# Nanobody variants against the toxin ribonuclease VapC

Target, bacterial ribonuclease VapC: MKAYVLDTNVFVAAFRSDIGGSRQVLEAARARRFDLLLSVPLMLEYESVLTRPEHLAASRASKEDVSAVLDELASVGKRVELMIRTRPRLPDPNDWMVLETAINGRADAIVTFNDRDFRPVATRFRCSVVRPGEVIRGLAEETE

Starting nanobody: EVQLVESGGGLVQAGGSLRLSCVASGITLNSPKLAWYRQPPGNERDWVATILLFVTTYADSVKGRFTVSRDNAKNTLYLQMNSLEPEDTATYYCWDNFNRIWGQGTLVTVSS

Modelled complex:
């Protein structure tokens, strides 16, 4: 079973009526087709970003809608405790939570649209960086 | 022309089952939040069920009997209605929260 951490931008895309890979990745996580790795700081970051006024306006979601989705994912996700504090300097400080969850959880990959920022650091920890479409294609091949 | 079209309604005896479908035309039914409402004869439109991405919620009166689901490949929202009761008689509407569009409605009549 592959273990993945999702960057926040995957959630942002899924809430904005994006029918691309992002929504399918969230559905696969809910269906436990991969181990979704979560940590408390990462979940707080998801909630913080998804409830910004501009994101709520773009998604036409309420704060309650965001909480409901995140609660459902927490119910099926694998909790990672952050024991290793790497705190690498990344271009976006919010990426620390994604990276630390991936490292501490021994993720196979980080799923993101912003692979340029993650790839240099994730490679040092033997964690690949993939886009949502790559995850979906990989899952389709497994069902063959 | 952009519209939502419900189907699957009809006359059914109490205890029976129906599956409603809602298909979009002119747009992709890609809203993360979709819902079913119903309007009993002579009454206001009441909320029935919501699907938000993969989270489903239901009115207390239909919990355990109705199931909302979506099939993105078929551009379709479904409502599976089981153990139907006469109180379920209504015109059922789908609602696309992102585009703020109502469907035209499909009549469900449950006889005793």
């Amino acid at each position: 079973m592959k273990a993945y951490v999702l960057d926040t931008n995957v959630f942002v895309a899924a809430f904005r009526s994006d029918i691309g890979g992002s929504r399918q990745v969230l559905e696969a996580a809910r269906a436990r087709r991969f181990d979704l790795l979560l940590s408390v700081p990462l979940m707080l970051e998801y909630e913080s970003v998804l409830t910004r006024p501009e994101h709520l306006a773009a998604s036409r979601a309420s704060k309650e809608d965001v909480s409901a989705v995140l609660d459902e994912l927490a119910s099926v996700g694998k909790r990672v405790e952050l024991m290793i504090r790497t705190r690498p300097r990344l271009p976006d400080p919010n990426d620390w939570m994604v990276l630390e969850t991936a490292i501490n959880g021994r993720a196979d990959a980080i799923v993101t649209f912003n692979d340029r920022d993650f790839r240099p650091v994730a490679t040092r920890f033997r964690c690949s960086v993939v886009r949502p479409g790559e995850v979906i294609r990989g899952l389709a091949e497994e069902t063959e | 022309e952009v519209q939502l079209v419900e189907s699957g309604g009809g006359l059914v005896q109490a205890g029976g089952s129906l599956r409603l479908s809602c298909v979009a035309s002119g747009i992709t039914l890609n809203s993360p939040k979709l819902a079913w409402y119903r309007q009993p004869p002579g009454n206001e439109r009441d909320w029935v069920a919501t699907i938000l991405l993969f989270v489903t919620t239901y009115a207390d009166s239909v919990k355990g009997r109705f199931t909302v689901s979506r099939d993105n490949a078929k551009n379709t929202l479904y409502l599976q209605m089981n153990s139907l009761e006469p109180e379920d008689t209504a015109t059922y509407y789908c609602w696309d929260n992102f585009n703020r569009i109502w469907g035209q409605g499909t009549l469900v009549t449950v006889s005793s």

Both chains are numbered sequentially as shown, so the nanobody numbers do not follow an antibody scheme. VapC proteins are typically the toxin half of bacterial toxin–antitoxin pairs. All structures and binding effects described here were computed by a structure prediction model; none was measured in a laboratory.

The modelled site on the target was mostly helical. It had a greasy part (A14, F15, L26, A68, V69, L73), a scatter of charges (R16, R23, E27, R30, D65, E72) and a small patch at A58, S59 and R60. In the starting nanobody, CDR1 placed P32 against the target's F15 and K33 in a salt bridge with its D65. CDR2 supplied L52, L53, F54 and V55, mainly to the greasy part. CDR3 reached the target's S59 and R60 through N97, F98 and R100, the last being an arginine facing an arginine. The framework residue R70 also lay near a like charge, the target's R23.

1. With L52→V in CDR2, binding to the target was predicted to be better than in the starting design. L52 had touched the target's D65 and V69, while V52 kept only D65. A lost contact does not explain a gain, so the cause stayed open. The mutation was carried forward, making this variant the best design so far.

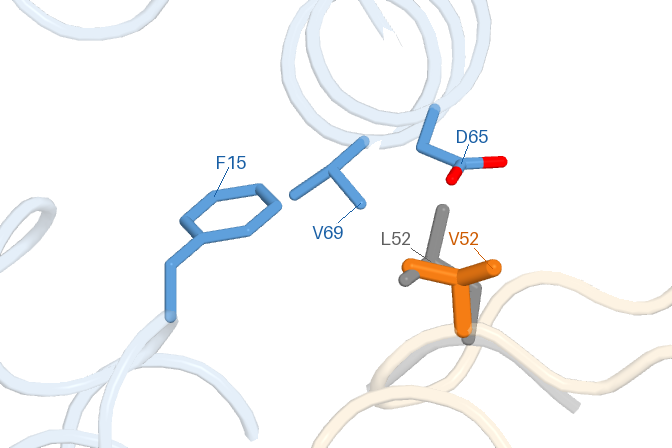
The nanobody's L52→V mutation, with the old side chain in gray, the new one in orange and the target's F15, D65 and V69 in blue. Throughout, dashed lines are the polar contacts of just the one model drawn; the text goes by what most predictions agree on, which may be fewer bonds.

2. In the P32→W, L53→Q variant, recognition of the target was predicted to be far poorer than in the best design so far, which was kept. P32 in CDR1 had rested on the target's F15, and L53 in CDR2 on its F15, R23 and V69. The model settled on no reliable arrangement for the variant, so its new contacts could not be read. Polar glutamine probably suited L53's partly greasy surroundings badly, but the two mutations were not separated.

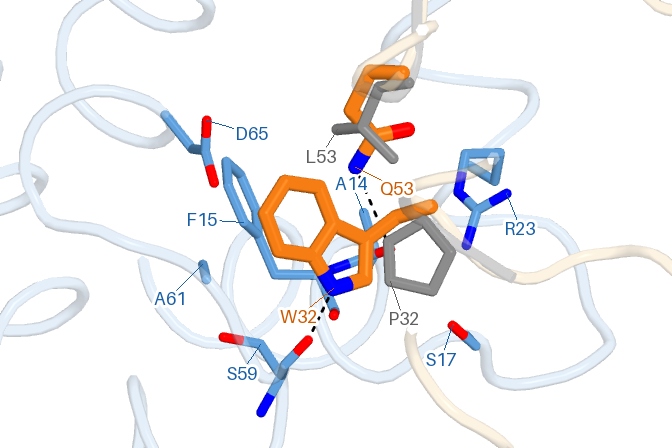
P32→W and L53→Q in the nanobody, near the target's F15, R23 and S59.

3. Relative to the best design so far, P32→G together with V52→I was predicted to make the interaction with the target much weaker, and neither mutation was kept. G32 lost P32's contact with the target's F15 and made only a slight one with S17. I52 held on to D65 and added F15. Glycine has no side chain to cover a surface, which may have mattered, though the pair leaves the blame unassigned.

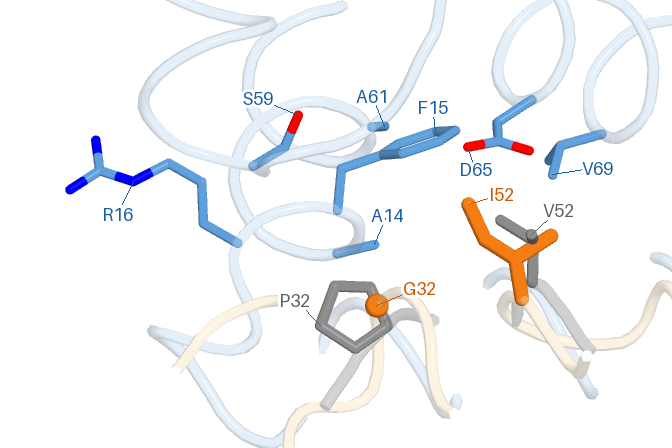
P32→G and V52→I in the nanobody, near the target's F15, D65 and V69.

4. With L53→Y, binding to the target was predicted to be far poorer than in the best design so far, which stayed in place. L53 had lain against the target's F15, R23 and V69. No trustworthy pose emerged for Y53. Tyrosine is larger than leucine and carries a polar hydroxyl, so it may simply not have been accommodated there.

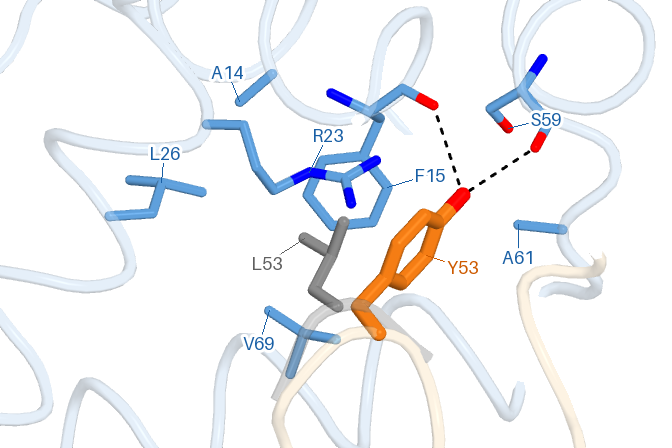
L53→Y in the nanobody, near the target's F15, R23 and V69.

5. In the K33→D, V52→Y variant, recognition of the target was predicted to be far poorer than in the best design so far, and both mutations were dropped. K33 in CDR1 had formed a salt bridge with the target's D65, which V52 also touched. Putting an aspartate at 33 replaced attraction with likely repulsion between two negative charges. The model gave no dependable pose, and the part played by Y52 could not be isolated.

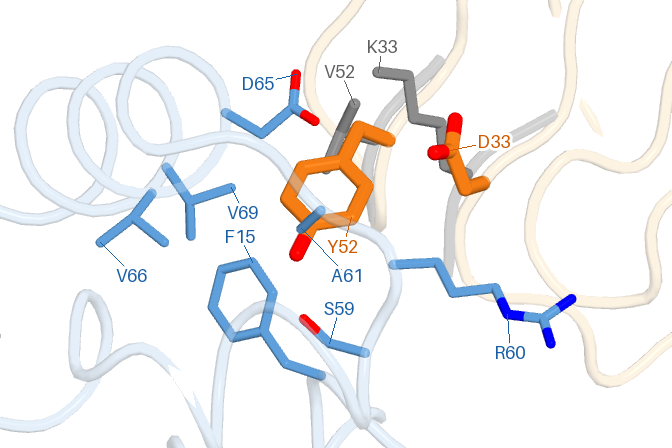
K33→D and V52→Y in the nanobody, laid onto the earlier design's pose near the target's D65 and V69.

6. Relative to the best design so far, F54→V was predicted to make the interaction with the target stronger. F54 in CDR2 had covered the target's L26, E27, R30, V69, E72 and L73. The smaller V54 kept all of these except V69. Elsewhere, N30's side chain gained a hydrogen bond to the backbone of the target's D18, and P32 reached S59. A compact greasy residue was apparently enough here. V54 was carried forward beside V52 as the new best design so far.

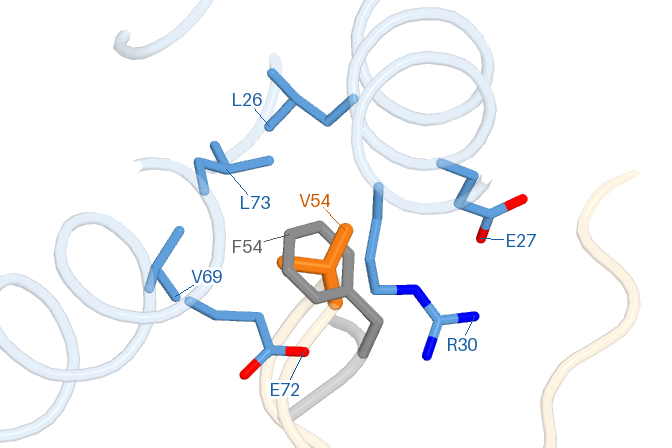
F54→V in the nanobody, near the target's L26, E27, R30, V69, E72 and L73.

7. With L53→A, binding to the target was predicted to be far poorer than in the best design so far, so L53 was retained. In that design L53 touched the target's A14, F15, R23 and V69. No reliable pose was found for A53. Alanine is nonpolar but much smaller than leucine, and probably covered too little of the surface.

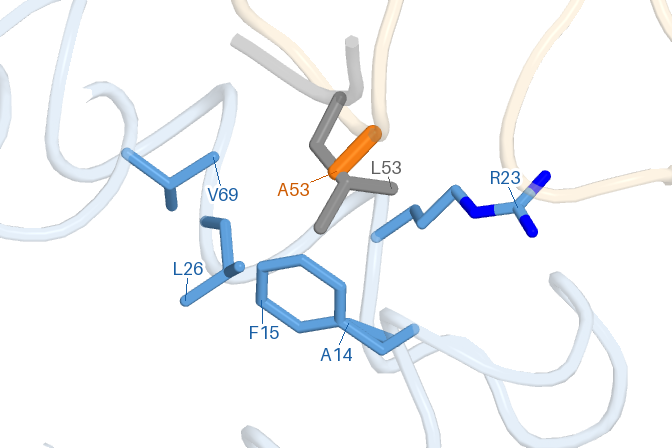
L53→A in the nanobody, near the target's A14, F15, R23 and V69.

8. In the F98→D, R100→Y variant, recognition of the target was predicted to be far poorer than in the best design so far, which was unchanged. F98 in CDR3 had touched the target's S59 and R60, and its backbone had bonded to R60. D98 kept that backbone bond and added a salt bridge to R60, but lost S59. Y100 still rested on R60 and removed the like charge. N30's bond to D18 also disappeared. The new salt bridge makes the size of the predicted loss hard to explain from contacts.

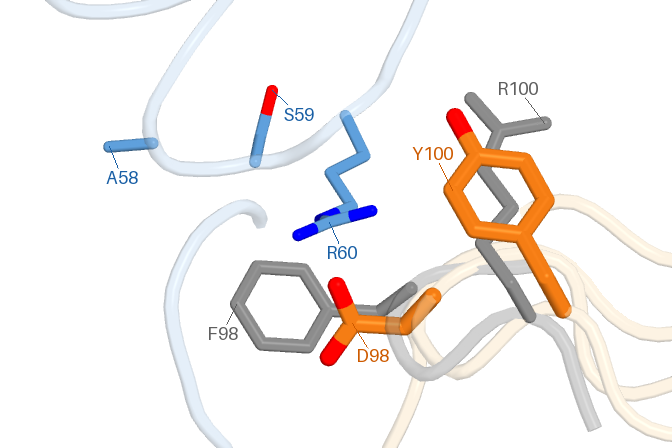
F98→D and R100→Y in the nanobody, near the target's A58, S59 and R60.

9. Relative to the best design so far, N30→S together with V52→L was predicted to make the interaction with the target weaker, and neither was kept. N30 in CDR1 had touched the target's S17, with hydrogen bonds from its side chain to D18's backbone and from its own backbone to R23. S30 bonded to S17 instead. L52 regained the target's V69 while keeping D65, and R70 now touched R23, but P32 lost S59. The contacts do not show which change mattered.

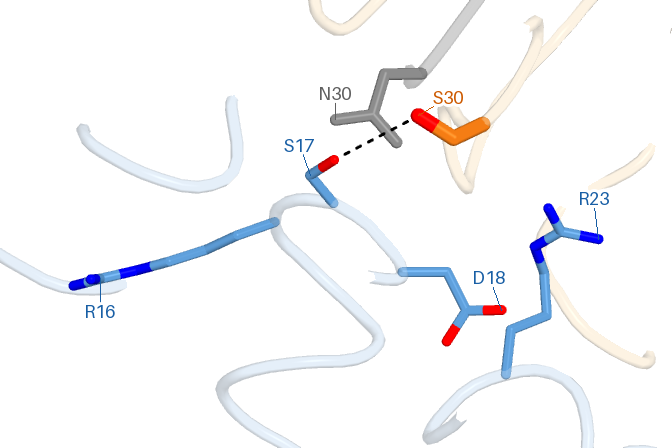
N30→S in the nanobody, near the target's S17, D18 and R23.

10. With V54→Q and F98→E, binding to the target was predicted to be far poorer than in the best design so far, which stood. V54 had touched the target's L26, E27, R30, E72 and L73, and F98 its S59 and R60. The variant gave no dependable pose. Both mutations replaced a greasy side chain with a polar or charged one, a plausible cause, although their effects were not separated.

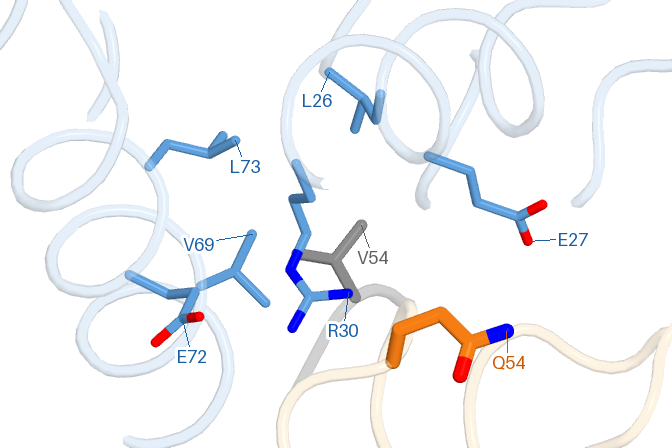
V54→Q in the nanobody, near the target's L26, E27, R30, E72 and L73.

11. In the N30→S variant, recognition of the target was predicted to be about equal to that of the best design so far, so N30 was kept. S30 retained the backbone hydrogen bond to the target's R23 but lost the contact with S17 and the side-chain bond to D18's backbone. Those two contacts therefore seemed to count for little. This also suggests that N30→S alone did not cause the weakening predicted when it was paired with V52→L.

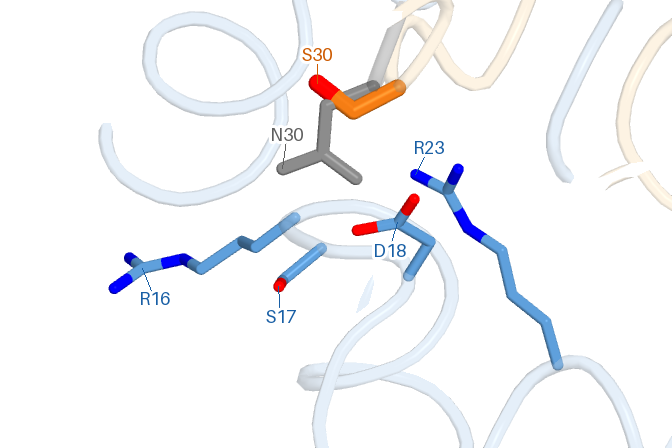
N30→S as a single mutation in the nanobody, near the target's S17, D18 and R23.

12. Relative to the best design so far, L53→I together with F98→W was predicted to make the interaction with the target much weaker, and both were discarded. I53 kept the target's A14, F15 and R23 but exchanged V69 for L26. W98 kept S59 and the backbone bond to R60, while losing its side-chain contact with R60. N30's bond to D18 and P32's contact with S59 also went. Tryptophan's bulk may have been a problem, but the pair does not settle it.

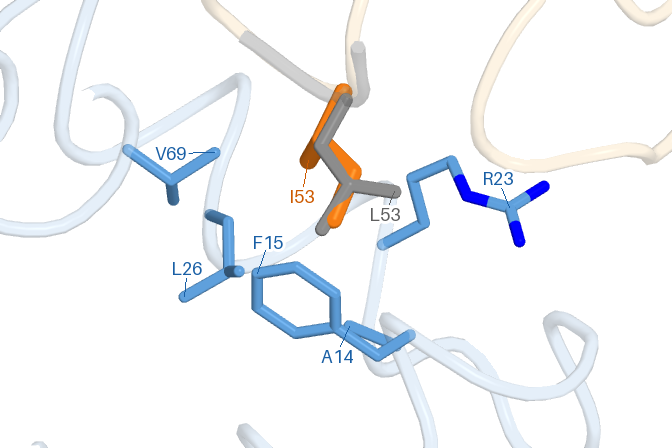
L53→I in the nanobody, near the target's A14, F15, R23, L26 and V69.

13. With N30→L, binding to the target was predicted to be far poorer than in the best design so far, and N30 remained. L30 kept only the backbone hydrogen bond to the target's R23, exactly the contact S30 had kept without a predicted penalty. The listed contacts therefore do not explain the difference. Polarity might: leucine put a greasy side chain where asparagine and serine were both polar.

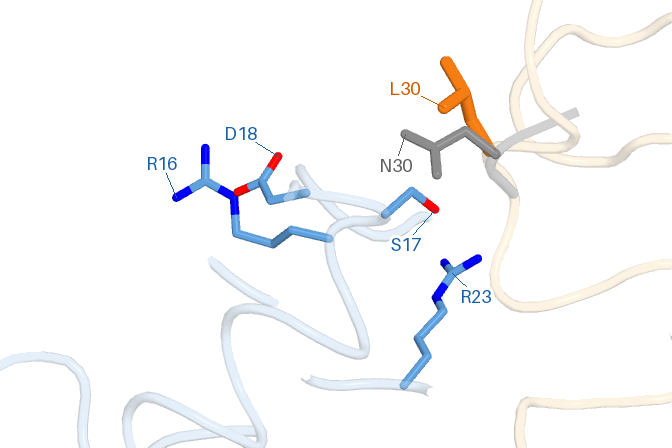
N30→L in the nanobody, near the target's S17, D18 and R23.

14. In the L53→M variant, recognition of the target was predicted to be far poorer than in the best design so far, so L53 stayed. M53 touched the same four target residues, A14, F15, R23 and V69. The only listed loss was P32's contact with S59. Methionine is also greasy and similar in size, so the contacts give no adequate reason for so large a predicted drop.

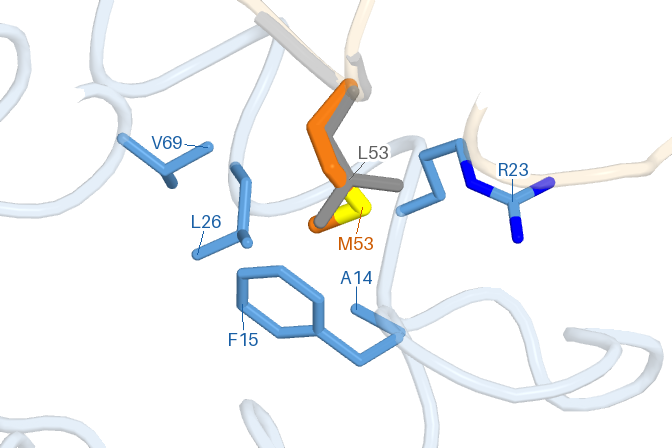
L53→M in the nanobody, near the target's A14, F15, R23 and V69.

15. Relative to the best design so far, F98→L together with R100→Q was predicted to make the interaction with the target stronger. L98 kept every contact of F98: S59, R60 and the backbone hydrogen bond to R60. Q100 still rested on the target's R60 but no longer set a positive charge beside it. Relief of that repulsion may have helped, though the two mutations were not tested apart. Both were carried forward, giving a new best design so far.

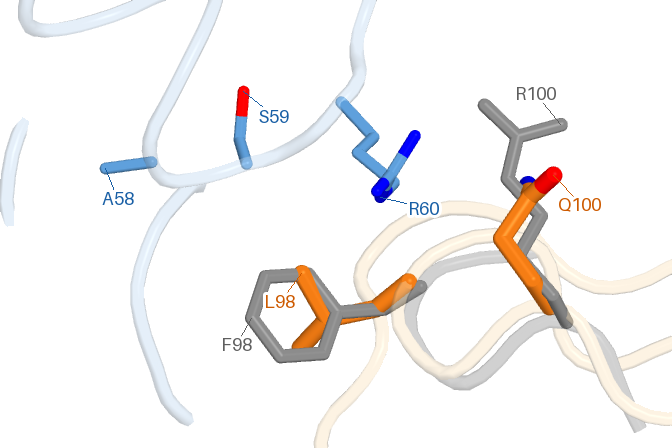
F98→L and R100→Q in the nanobody, near the target's S59 and R60.

16. With P32→E, binding to the target was predicted to be far poorer than in the best design so far, and P32 was kept. E32 still touched the target's F15 and S59, and its side chain gained a hydrogen bond to the backbone of A61. On contacts alone this looked like an improvement. A likely cost was placing a negative charge against F15, where proline had been nonpolar.

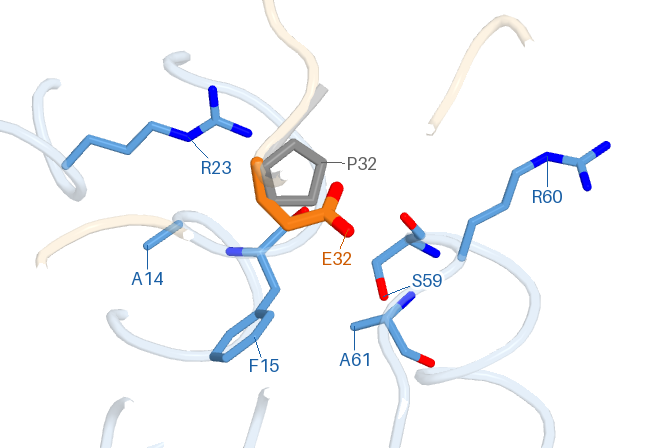
P32→E in the nanobody, near the target's F15, S59 and A61.

17. In the L53→V, L98→Y variant, recognition of the target was predicted to be poorer than in the best design so far, which was left as it was. V53 kept the target's A14, F15 and V69 but lost R23. Y98 kept its backbone bond to R60 but lost its side-chain contacts with S59 and R60, and P32 also lost S59. Reduced side-chain coverage at both positions fits the result, without showing which mattered more.

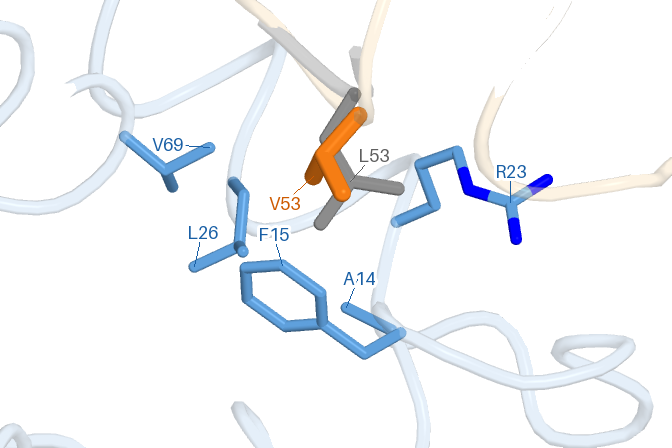
L53→V in the nanobody, near the target's A14, F15, R23 and V69.

The best design overall was therefore the variant from trial 15, with L52→V, F54→V, F98→L and R100→Q. Its binding was predicted to be far better than that of the starting nanobody, and its modelled interface was confident.

Final nanobody: EVQLVESGGGLVQAGGSLRLSCVASGITLNSPKLAWYRQPPGNERDWVATIVLVVTTYADSVKGRFTVSRDNAKNTLYLQMNSLEPEDTATYYCWDNLNQIWGQGTLVTVSS

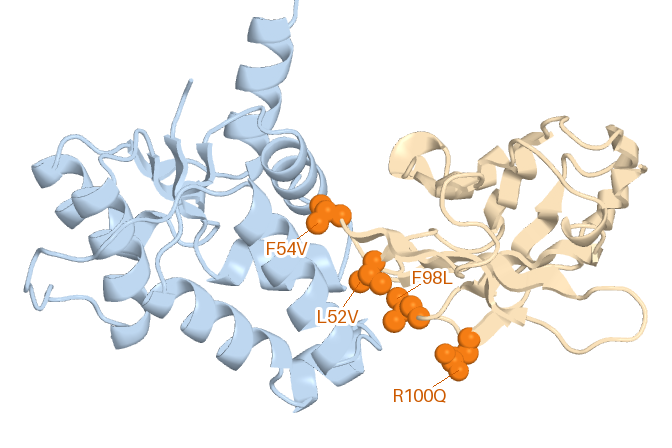
The whole final complex, with the target in pale blue, the nanobody in pale orange and the side chains that differ from the start as orange spheres.

**What this target wants from a binder**

The predictions favor a CDR2 that presents compact, greasy side chains to the target's helices. Position 53 was the least forgiving: leucine, against A14, F15, R23 and V69, was favored over every replacement. Alanine, tyrosine and methionine each failed to match it alone in the model, while glutamine, isoleucine and valine were tried only in pairs. Valine was favored over phenylalanine at 54, beside L26, E27, R30, E72 and L73. It was also favored over leucine at 52, near D65, for reasons the contacts do not reveal.

In CDR1, the predictions favor proline at 32, against F15 and S59, and advise against glutamate there; tryptophan and glycine also did poorly, but in pairs. Position 30 seems to want a small polar residue, asparagine or serine, rather than leucine. Lysine at 33 pairs with D65, so a negative charge there is best avoided, though aspartate was tested only alongside another mutation.

In CDR3, leucine at 98 and glutamine at 100 were favored as a pair near S59 and R60. Acidic residues, tryptophan and tyrosine at 98 all appeared in weaker predicted variants, each with a second mutation. An uncharged residue at 100 avoids crowding R60 with another positive charge, but tyrosine there, paired with F98→D, did not help. V55 and N97 also touched the target and were never varied, so their importance remains untested. The broader lesson is that an added hydrogen bond or salt bridge did not guarantee stronger predicted binding.